Biochemist: The target is a lipoprotein from Halobacillus.

Target sequence: MKGWSITAFLALLLLCSCSNQERYIYEGDSEHWHGELEVNVTEKETTKDFALLFNGDVEELEEAGYVEYEYEMNTSTGNGEITLKHTPENGTFTHHSGSNSTMFNSDQTIRVTVEWGENKEEFVLKK

Starting binder: NSLLERYRRLPLPFFLRGSFFTLIIYFDDDDDDVVAVQLDRQGGNSDARAIFRRILRLIRRLRRQ

A model of the two together, with the target as the first chain:
């Protein structure tokens, strides 16, 4: 056995690492929420996967009836409302979006606002 | 994966005030109930929150009918 197979395997891994894709993950917390935003930038598109997790008791969340959220970035904004009749089992909400733009400034913070019932919380997501 | 994948989606793209928006409404097929509403804005200087709030008010009025 020679180091030839190992060299070929490492070369193959390097080829995979040369893919033209960038991935950024932003995270942040408030008193009752954990937020995450994953941004994937390719040659053809930018996709965003936003997630909110409620850190409290899901029964308290369900009494609100719905959750309204917004996340703001330099050149884009996502908004959503989810009716709590269909609340996820672990209080997690997701929002996927995509665009044909490949321009993305990774040196930004994302502002998040969440409203439910009479409550409102604001926080930021950072790398 | 999203909880919303099991619901029927109605995507509505539109252009307003120099911004491209995509409105997605999710329905529960069984009771025709609106489960979620999502709005994405790309570009421009339009206030997406204000537009989203107006859309929500319209949806809530239609559901009361």
């Amino acid at each position: 056995m020679k180091g030839w197979s190992i060299t070929a395997f490492l070369a193959l891994l390097l080829l995979c690492s040369c893919s033209n894709q960038e991935r950024y993950i932003y995270e942040g917390d408030s008193e009752h929420w954990h937020g995450e935003l994953e941004v994937n930038v390719t040659e053809k598109e930018t996709t965003k996967d936003f997630a909110l997790l409620f850190n409290g008791d899901v029964e308290e969340l369900e009494e609100a009836g719905y959750v309204e959220y917004e996340y703001e970035m330099n050149t884009s904004t996502g908004n959503g409302e989810i009716t709590l009749k269909h609340t996820p089992e672990n209080g997690t909400f997701t929002h996927h979006s995509g665009s044909n733009s490949t321009m993305f400034n990774s040196d930004q913070t994302i502002r998040v606002t969440v409203e439910w019932g009479e409550n409102k919380e604001e926080f930021v997501l950072k790398k | 994966n999203s909880l919303l994948e099991r619901y029927r989606r109605l995507p509505l793209p539109f252009f307003l005030r120099g911004s491209f928006f995509t409105l997605i409404i999710y329905f529960d097929d069984d009771d025709d109930d609106v489960v979620a509403v999502q709005l994405d804005r790309q570009g421009g200087n339009s206030d997406a929150r204000a537009i989203f709030r107006r859309i929500l008010r319209l949806i809530r009025r239609l559901r009361r009918q």

All structures and binding effects here are computed predictions, with none measured in a laboratory.

The first trial swaps the binder's loop residue L3, which rests against the target's P88. What does L3I do?

Structural biologist: It is expected to be a much weaker binder, and no reliable complex emerges. Isoleucine branches closer to the backbone than leucine, so the loop may be sensitive to side-chain shape.

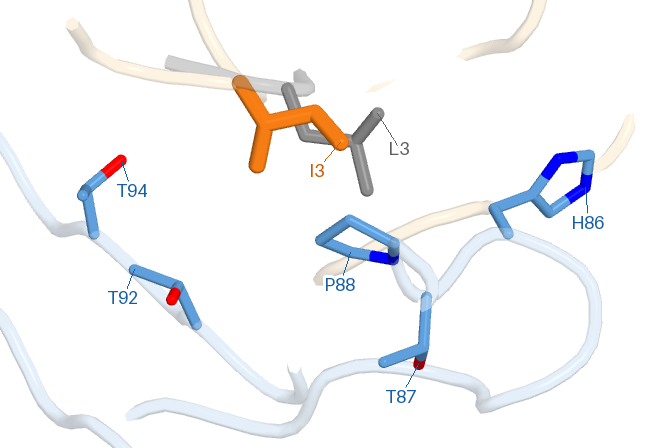
The binder's L3I near target P88 and T94, with the old side chain gray, the new one orange and target residues blue. Dashes in these pictures mark polar contacts in a single prediction; some don't hold up in repeat predictions, and the text doesn't count them.

Biochemist: Next is R41Q, in the binder's interface strand. R41 pairs backbones with the target's T77, and also hydrogen bonds to it and packs against it.

Structural biologist: Predicted binding is about the same, so the start remains the running best. Q41 keeps only the backbone pairing, and binder V34 and V35 each lose a contact. The arginine side chain seems dispensable.

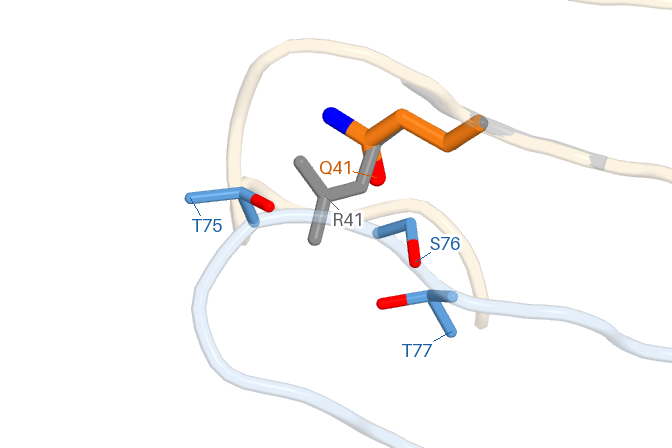
R41Q beside target T75, S76 and T77.

Biochemist: What about Q38Y/Q42N/R53A? Binder Q38 hydrogen bonds to target Y69 and the T94 backbone, and lies against H95. Q42 touches target S99, while the helix residue R53 forms salt bridges with target E68 and E115.

Structural biologist: A far weaker binder is expected, with no dependable pose. Crowding by tyrosine or the loss of arginine's charge could be responsible, but the swaps can't be separated.

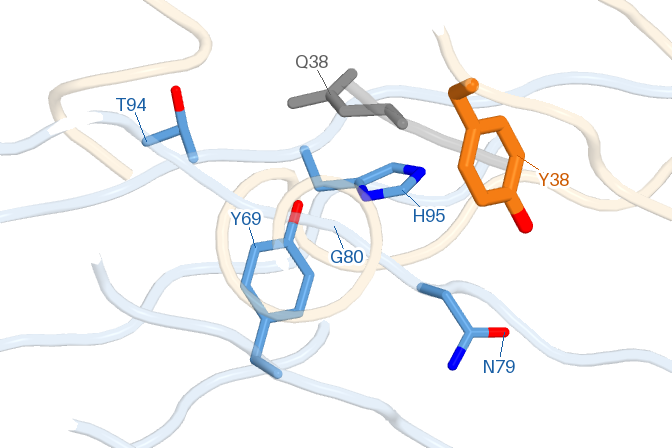
Q38Y overlaid on the earlier pose, near target Y69, T94 and H95.

Biochemist: Then L39N/D40T/A48T. In the binder's strand, L39 pairs backbones with target N79, and D40 hydrogen bonds to target H95 and packs on H95 and S97. Its helix residue A48 touches target T77.

Structural biologist: This is also expected to bind much more weakly, and its placement is uncertain. Asparagine favors strands less than leucine does, which might loosen the pairing, though either threonine could contribute.

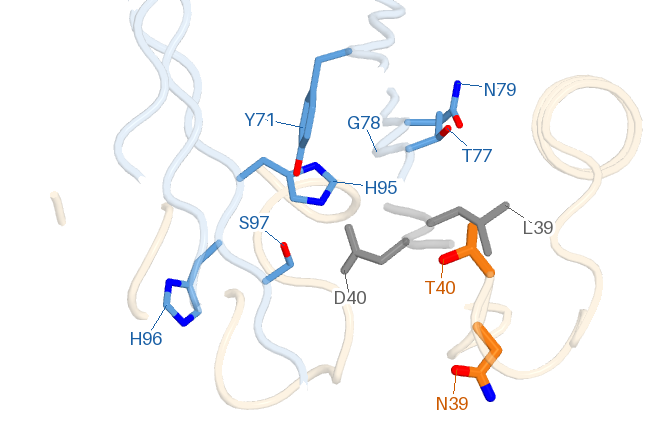
D40T and L39N overlaid on the earlier pose, near target N79, H95 and S97.

Biochemist: How does L3I/D40L/R41H fare? Those binder positions contact the target's P88, its H95 and S97, and its T77, respectively.

Structural biologist: The prediction is a much weaker binder without a trustworthy pose. Leucine can't make aspartate's side-chain hydrogen bond, but L3I alone has a similar effect, so this says little about the other swaps.

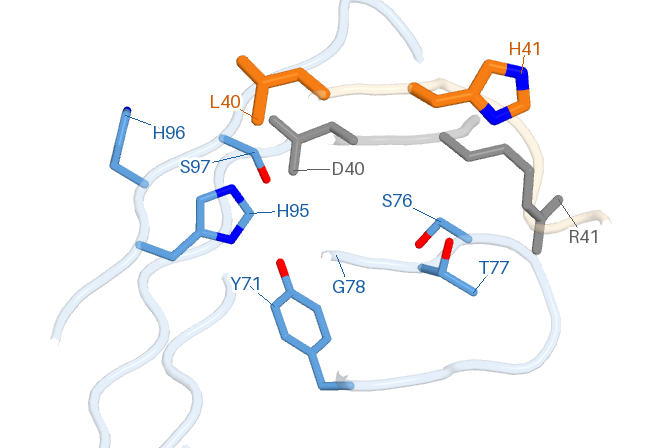
D40L and R41H near target T77, H95 and S97.

Biochemist: And L39F/R41L/A48D? Binder L39 pairs with target N79, while R41 and A48 both meet target T77.

Structural biologist: Expect a far weaker binder, again with no convincing complex. A charge in alanine's close-packed spot could be costly, as could a ring at 39. The running best is still the start.

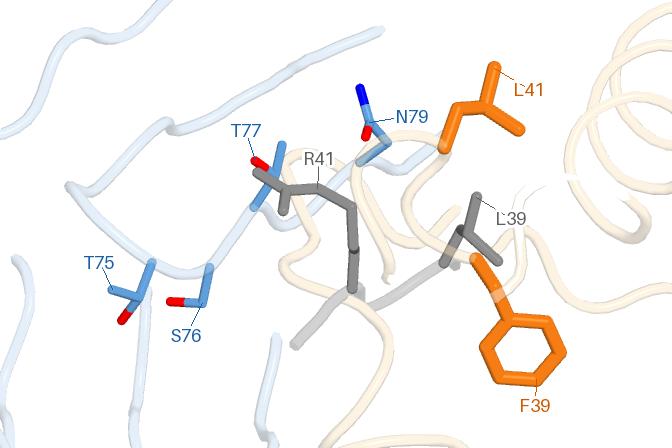
R41L and L39F overlaid on the earlier pose, near target T77 and N79.

Biochemist: Now L39Q/F52D/R63A. Besides L39's pairing with target N79, this involves the binder's helix, where F52 covers target N79, G80 and E81, and R63 just grazes target T83.

Structural biologist: Predicted binding falls sharply, and no pose is credible. Aspartate trades a broad ring for a negative charge near the target's acidic E81, a plausible cause that this trial doesn't isolate.

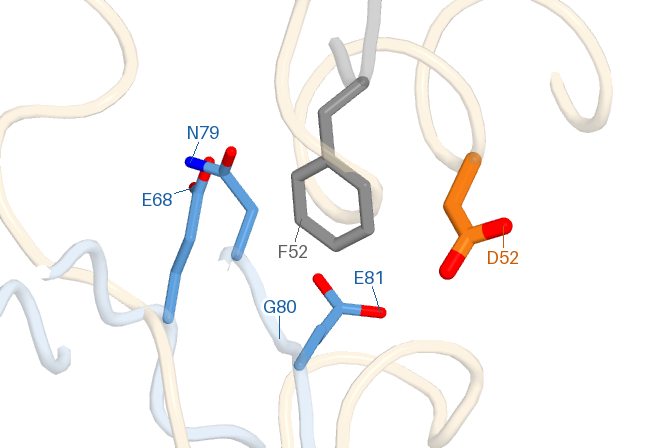
F52D overlaid on the earlier pose, near target N79, G80 and E81.

Biochemist: Next comes N1S/D30E/A48S. The binder's loop residues N1 and D30 have no lasting target contact, and A48 sits against target T77.

Structural biologist: This is expected to be a much stronger binder, and it becomes the running best, with all three swaps carried forward. None of the new residues holds a steady contact. Binder D28 gains a salt bridge with target K85, while L3, V34 and V35 each lose a contact. That doesn't readily explain the gain, and no single swap can take credit.

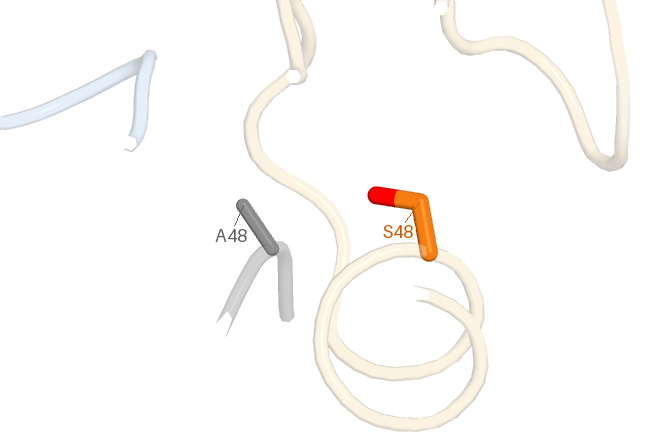
A48S, with the old binder overlaid on the new pose and no target residue close enough to draw.

Biochemist: On that background, what does Q38S do? Binder Q38 still reaches target Y69, H95 and the T94 backbone.

Structural biologist: It is expected to be a much weaker binder. S38 packs on and hydrogen bonds to H95, but loses Y69 and T94. Binder D40 also loses H95, and D28 its salt bridge. Serine is probably too short to span this site.

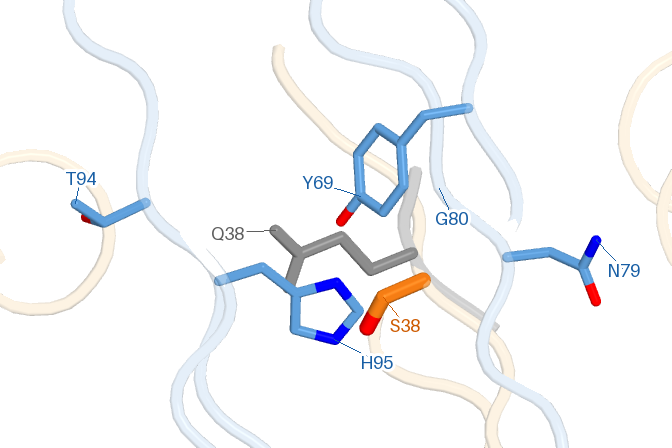
Q38S near target Y69, T94 and H95.

Biochemist: What of S1Q/R41N/F52Y? Binder S1 has no steady partner, R41 hydrogen bonds to target T77, and F52 now lies across target T77, G78 and N79.

Structural biologist: A far weaker binder is predicted. Q1 remains free, and N41 keeps just the backbone pairing. Y52 packs on target N79 and G80 and hydrogen bonds to the G80 and E81 backbone. Those bonds may not repay the cost of burying a hydroxyl, but the other swaps could be responsible.

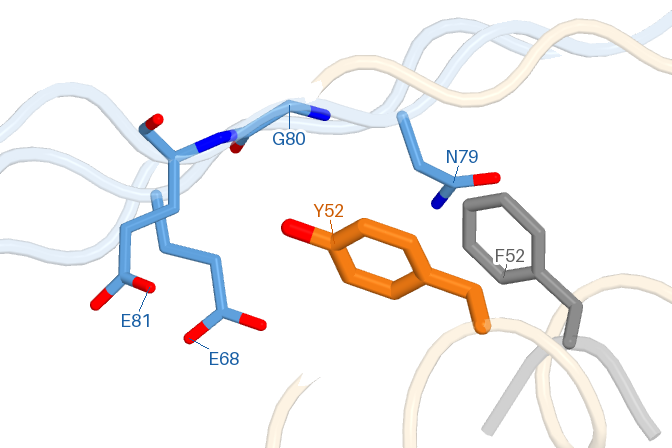
F52Y near target N79, G80 and E81, with the old binder overlaid on the new pose.

Biochemist: And R6Q? The binder's loop residue R6 makes a salt bridge with target E89.

Structural biologist: Expected binding hardly changes, and the swap isn't kept. Q6 has no steady contact, while binder L3 regains target P88. The salt bridge probably adds little, as is common for exposed ones.

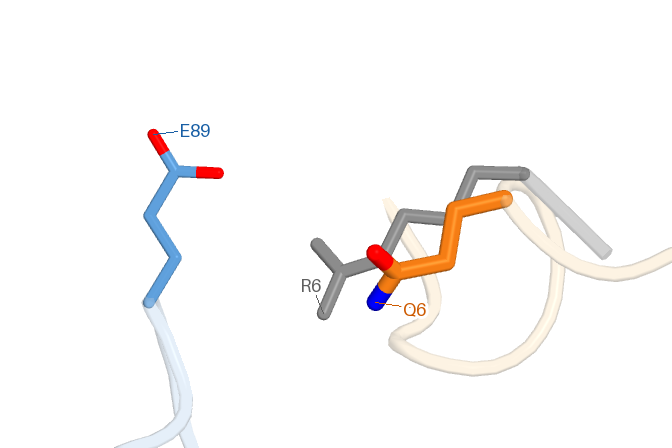
R6Q beside target E89.

Biochemist: Now F52D/L56Q/R64W, all in the binder's helix. F52 covers target T77 through N79, and L56 touches N79. R64 packs on target Y66 and forms salt bridges with E68 and E81.

Structural biologist: That is expected to be a much weaker binder. D52 hydrogen bonds to T77, Q56 only brushes the surface, and W64 finds no steady partner. Losing both nonpolar cover and a positive charge over an acidic patch likely hurts, in unknown shares.

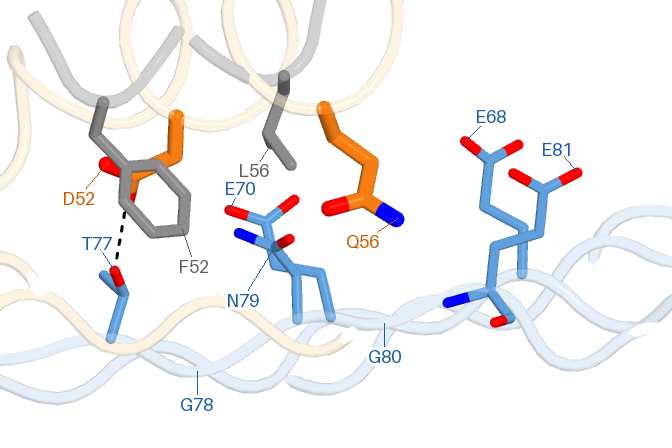
F52D and L56Q near target E68 and T77 through E81.

Biochemist: What about D40E? In the running best, binder D40 hydrogen bonds to target Y71 and H95 and packs on H95 and S97.

Structural biologist: It should bind about equally well by the predictions, so D40 stays. E40 forms a salt bridge with the target's K48 and hydrogen bonds to Y71 and S97, but leaves H95. The longer acid seems to trade one set of partners for a comparable one.

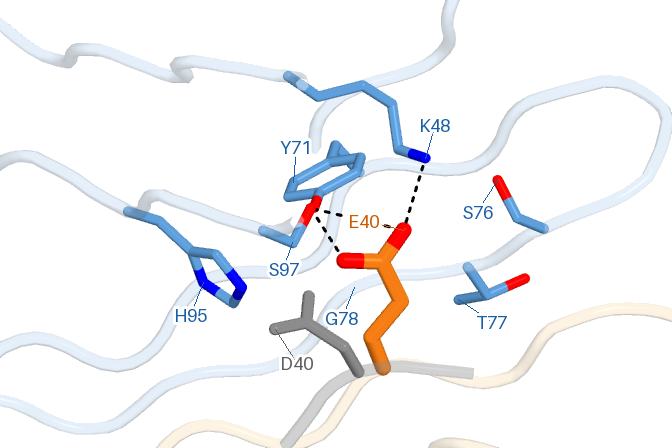
D40E near target K48, Y71, H95 and S97.

Biochemist: Then S1M, at the binder's tip, where serine has no steady target contact.

Structural biologist: A much weaker binder is expected, although M1 has no steady contact either. Binder S2 and R41 lose hydrogen bonds to target T94 and T77, and Q42 leaves target S99, while V34, V35 and D40 gain hydrogen bonds. These scattered shifts offer no clear explanation.

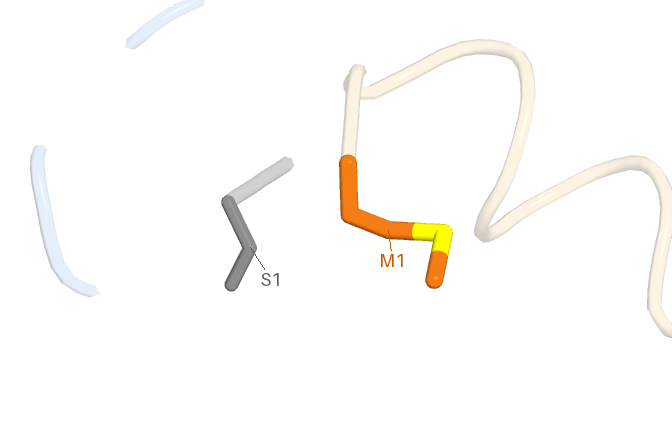
S1M, with the old binder overlaid on the new pose and no target residue close enough to draw.

Biochemist: How about R63E? This binder helix residue now forms a salt bridge with target E81 and hydrogen bonds to its backbone and to T83.

Structural biologist: It is expected to be a weaker binder. The pose changes, and E63 lies against target K85. Reversing the charge probably turns attraction to E81 into repulsion.

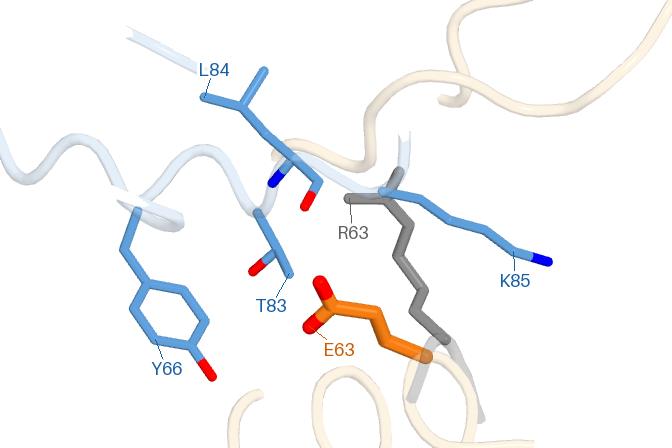
R63E near target T83 and K85, with the old binder overlaid on the new pose.

Biochemist: Next, L39F/Q42N/L56F. Binder L39 and L56 both meet target N79, and Q42 hydrogen bonds to target K48 and T75 and touches S99.

Structural biologist: The expectation is a far weaker binder, with no reliable placement. The added rings may crowd the packing, or asparagine may fall short of glutamine's partners.

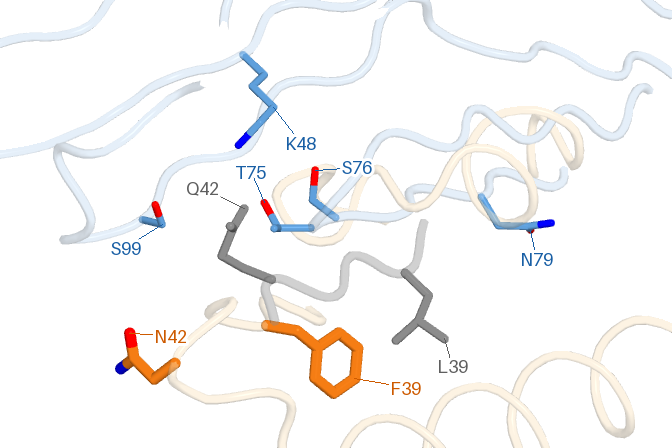
Q42N and L39F overlaid on the earlier pose, near target K48, T75, N79 and S99.

Biochemist: And L39Y by itself? Binder L39's contact is its backbone pairing with target N79.

Structural biologist: It is expected to be a much weaker binder, even though Y39 keeps that pairing and adds packing on N79. The contacts don't account for this. Since every variant replacing L39 fares poorly, leucine may help support the binder's own fold.

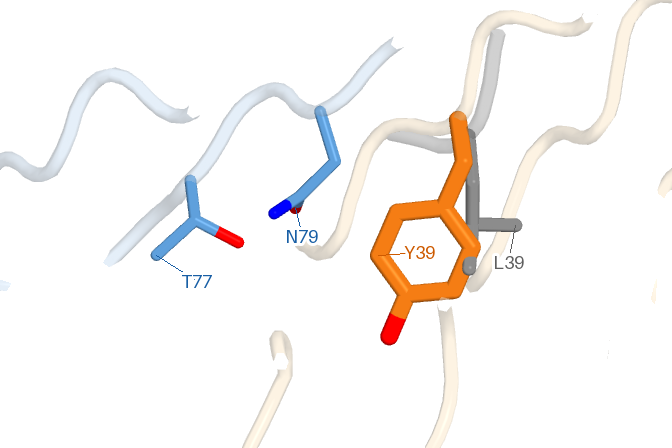
L39Y near target T77 and N79.

Biochemist: What does L3H do? In the running best, the binder's L3 packs against target F93.

Structural biologist: This is expected to be a stronger binder and becomes the running best. H3 touches both P88 and F93. Its flat ring may fit between proline and phenylalanine in a way that branched leucine and isoleucine don't.

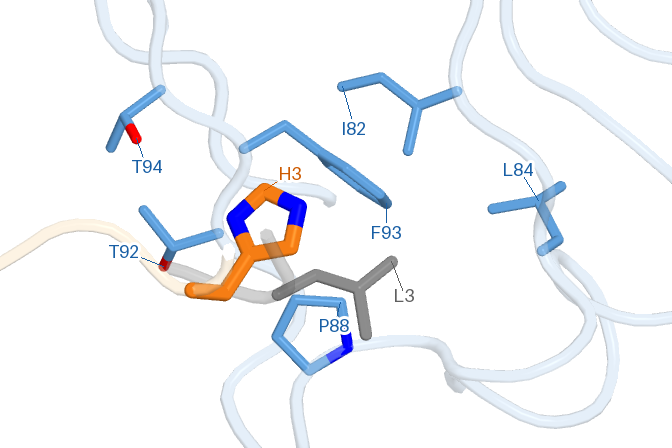
L3H near target P88 and F93.

Biochemist: Which design is best overall?

Structural biologist: The one carrying N1S/L3H/D30E/A48S. It has a confidently predicted interface and is expected to be a much stronger binder than the start.

Final binder: SSHLERYRRLPLPFFLRGSFFTLIIYFDDEDDDVVAVQLDRQGGNSDSRAIFRRILRLIRRLRRQ

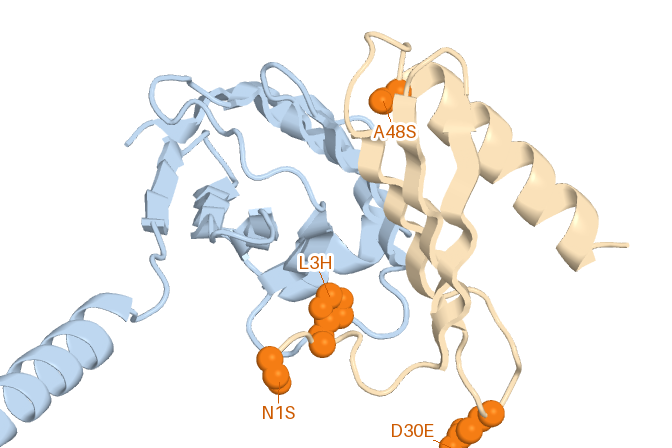
The final complex, with the target pale blue, the binder pale orange and side chains changed from the start as orange spheres.

Biochemist: So what does this target want from a binder?

Structural biologist: The predictions favor backbone pairing of binder V35, V37, L39, R41 and G43 with target T83, E81, N79, T77 and T75. Along that strand they favor a long polar glutamine at 38 and leucine at 39. Position 40 accepts either acid, and 41 tolerates glutamine.

On the binder's helix, they favor positive charge facing the target's acidic E68, E81 and E115, supplied by R53 and R60, with R63 also worth keeping. Nonpolar F52 and L56 cover target N79 through E81, though neither is tested alone. In the loops, histidine at 3 suits target P88 and F93, and S1 and E30 are favored as a set with the helix's S48.

The predictions argue against isoleucine at 3, methionine at 1, serine at 38, tyrosine at 39 and glutamate at 63. An added contact alone doesn't ensure stronger predicted binding.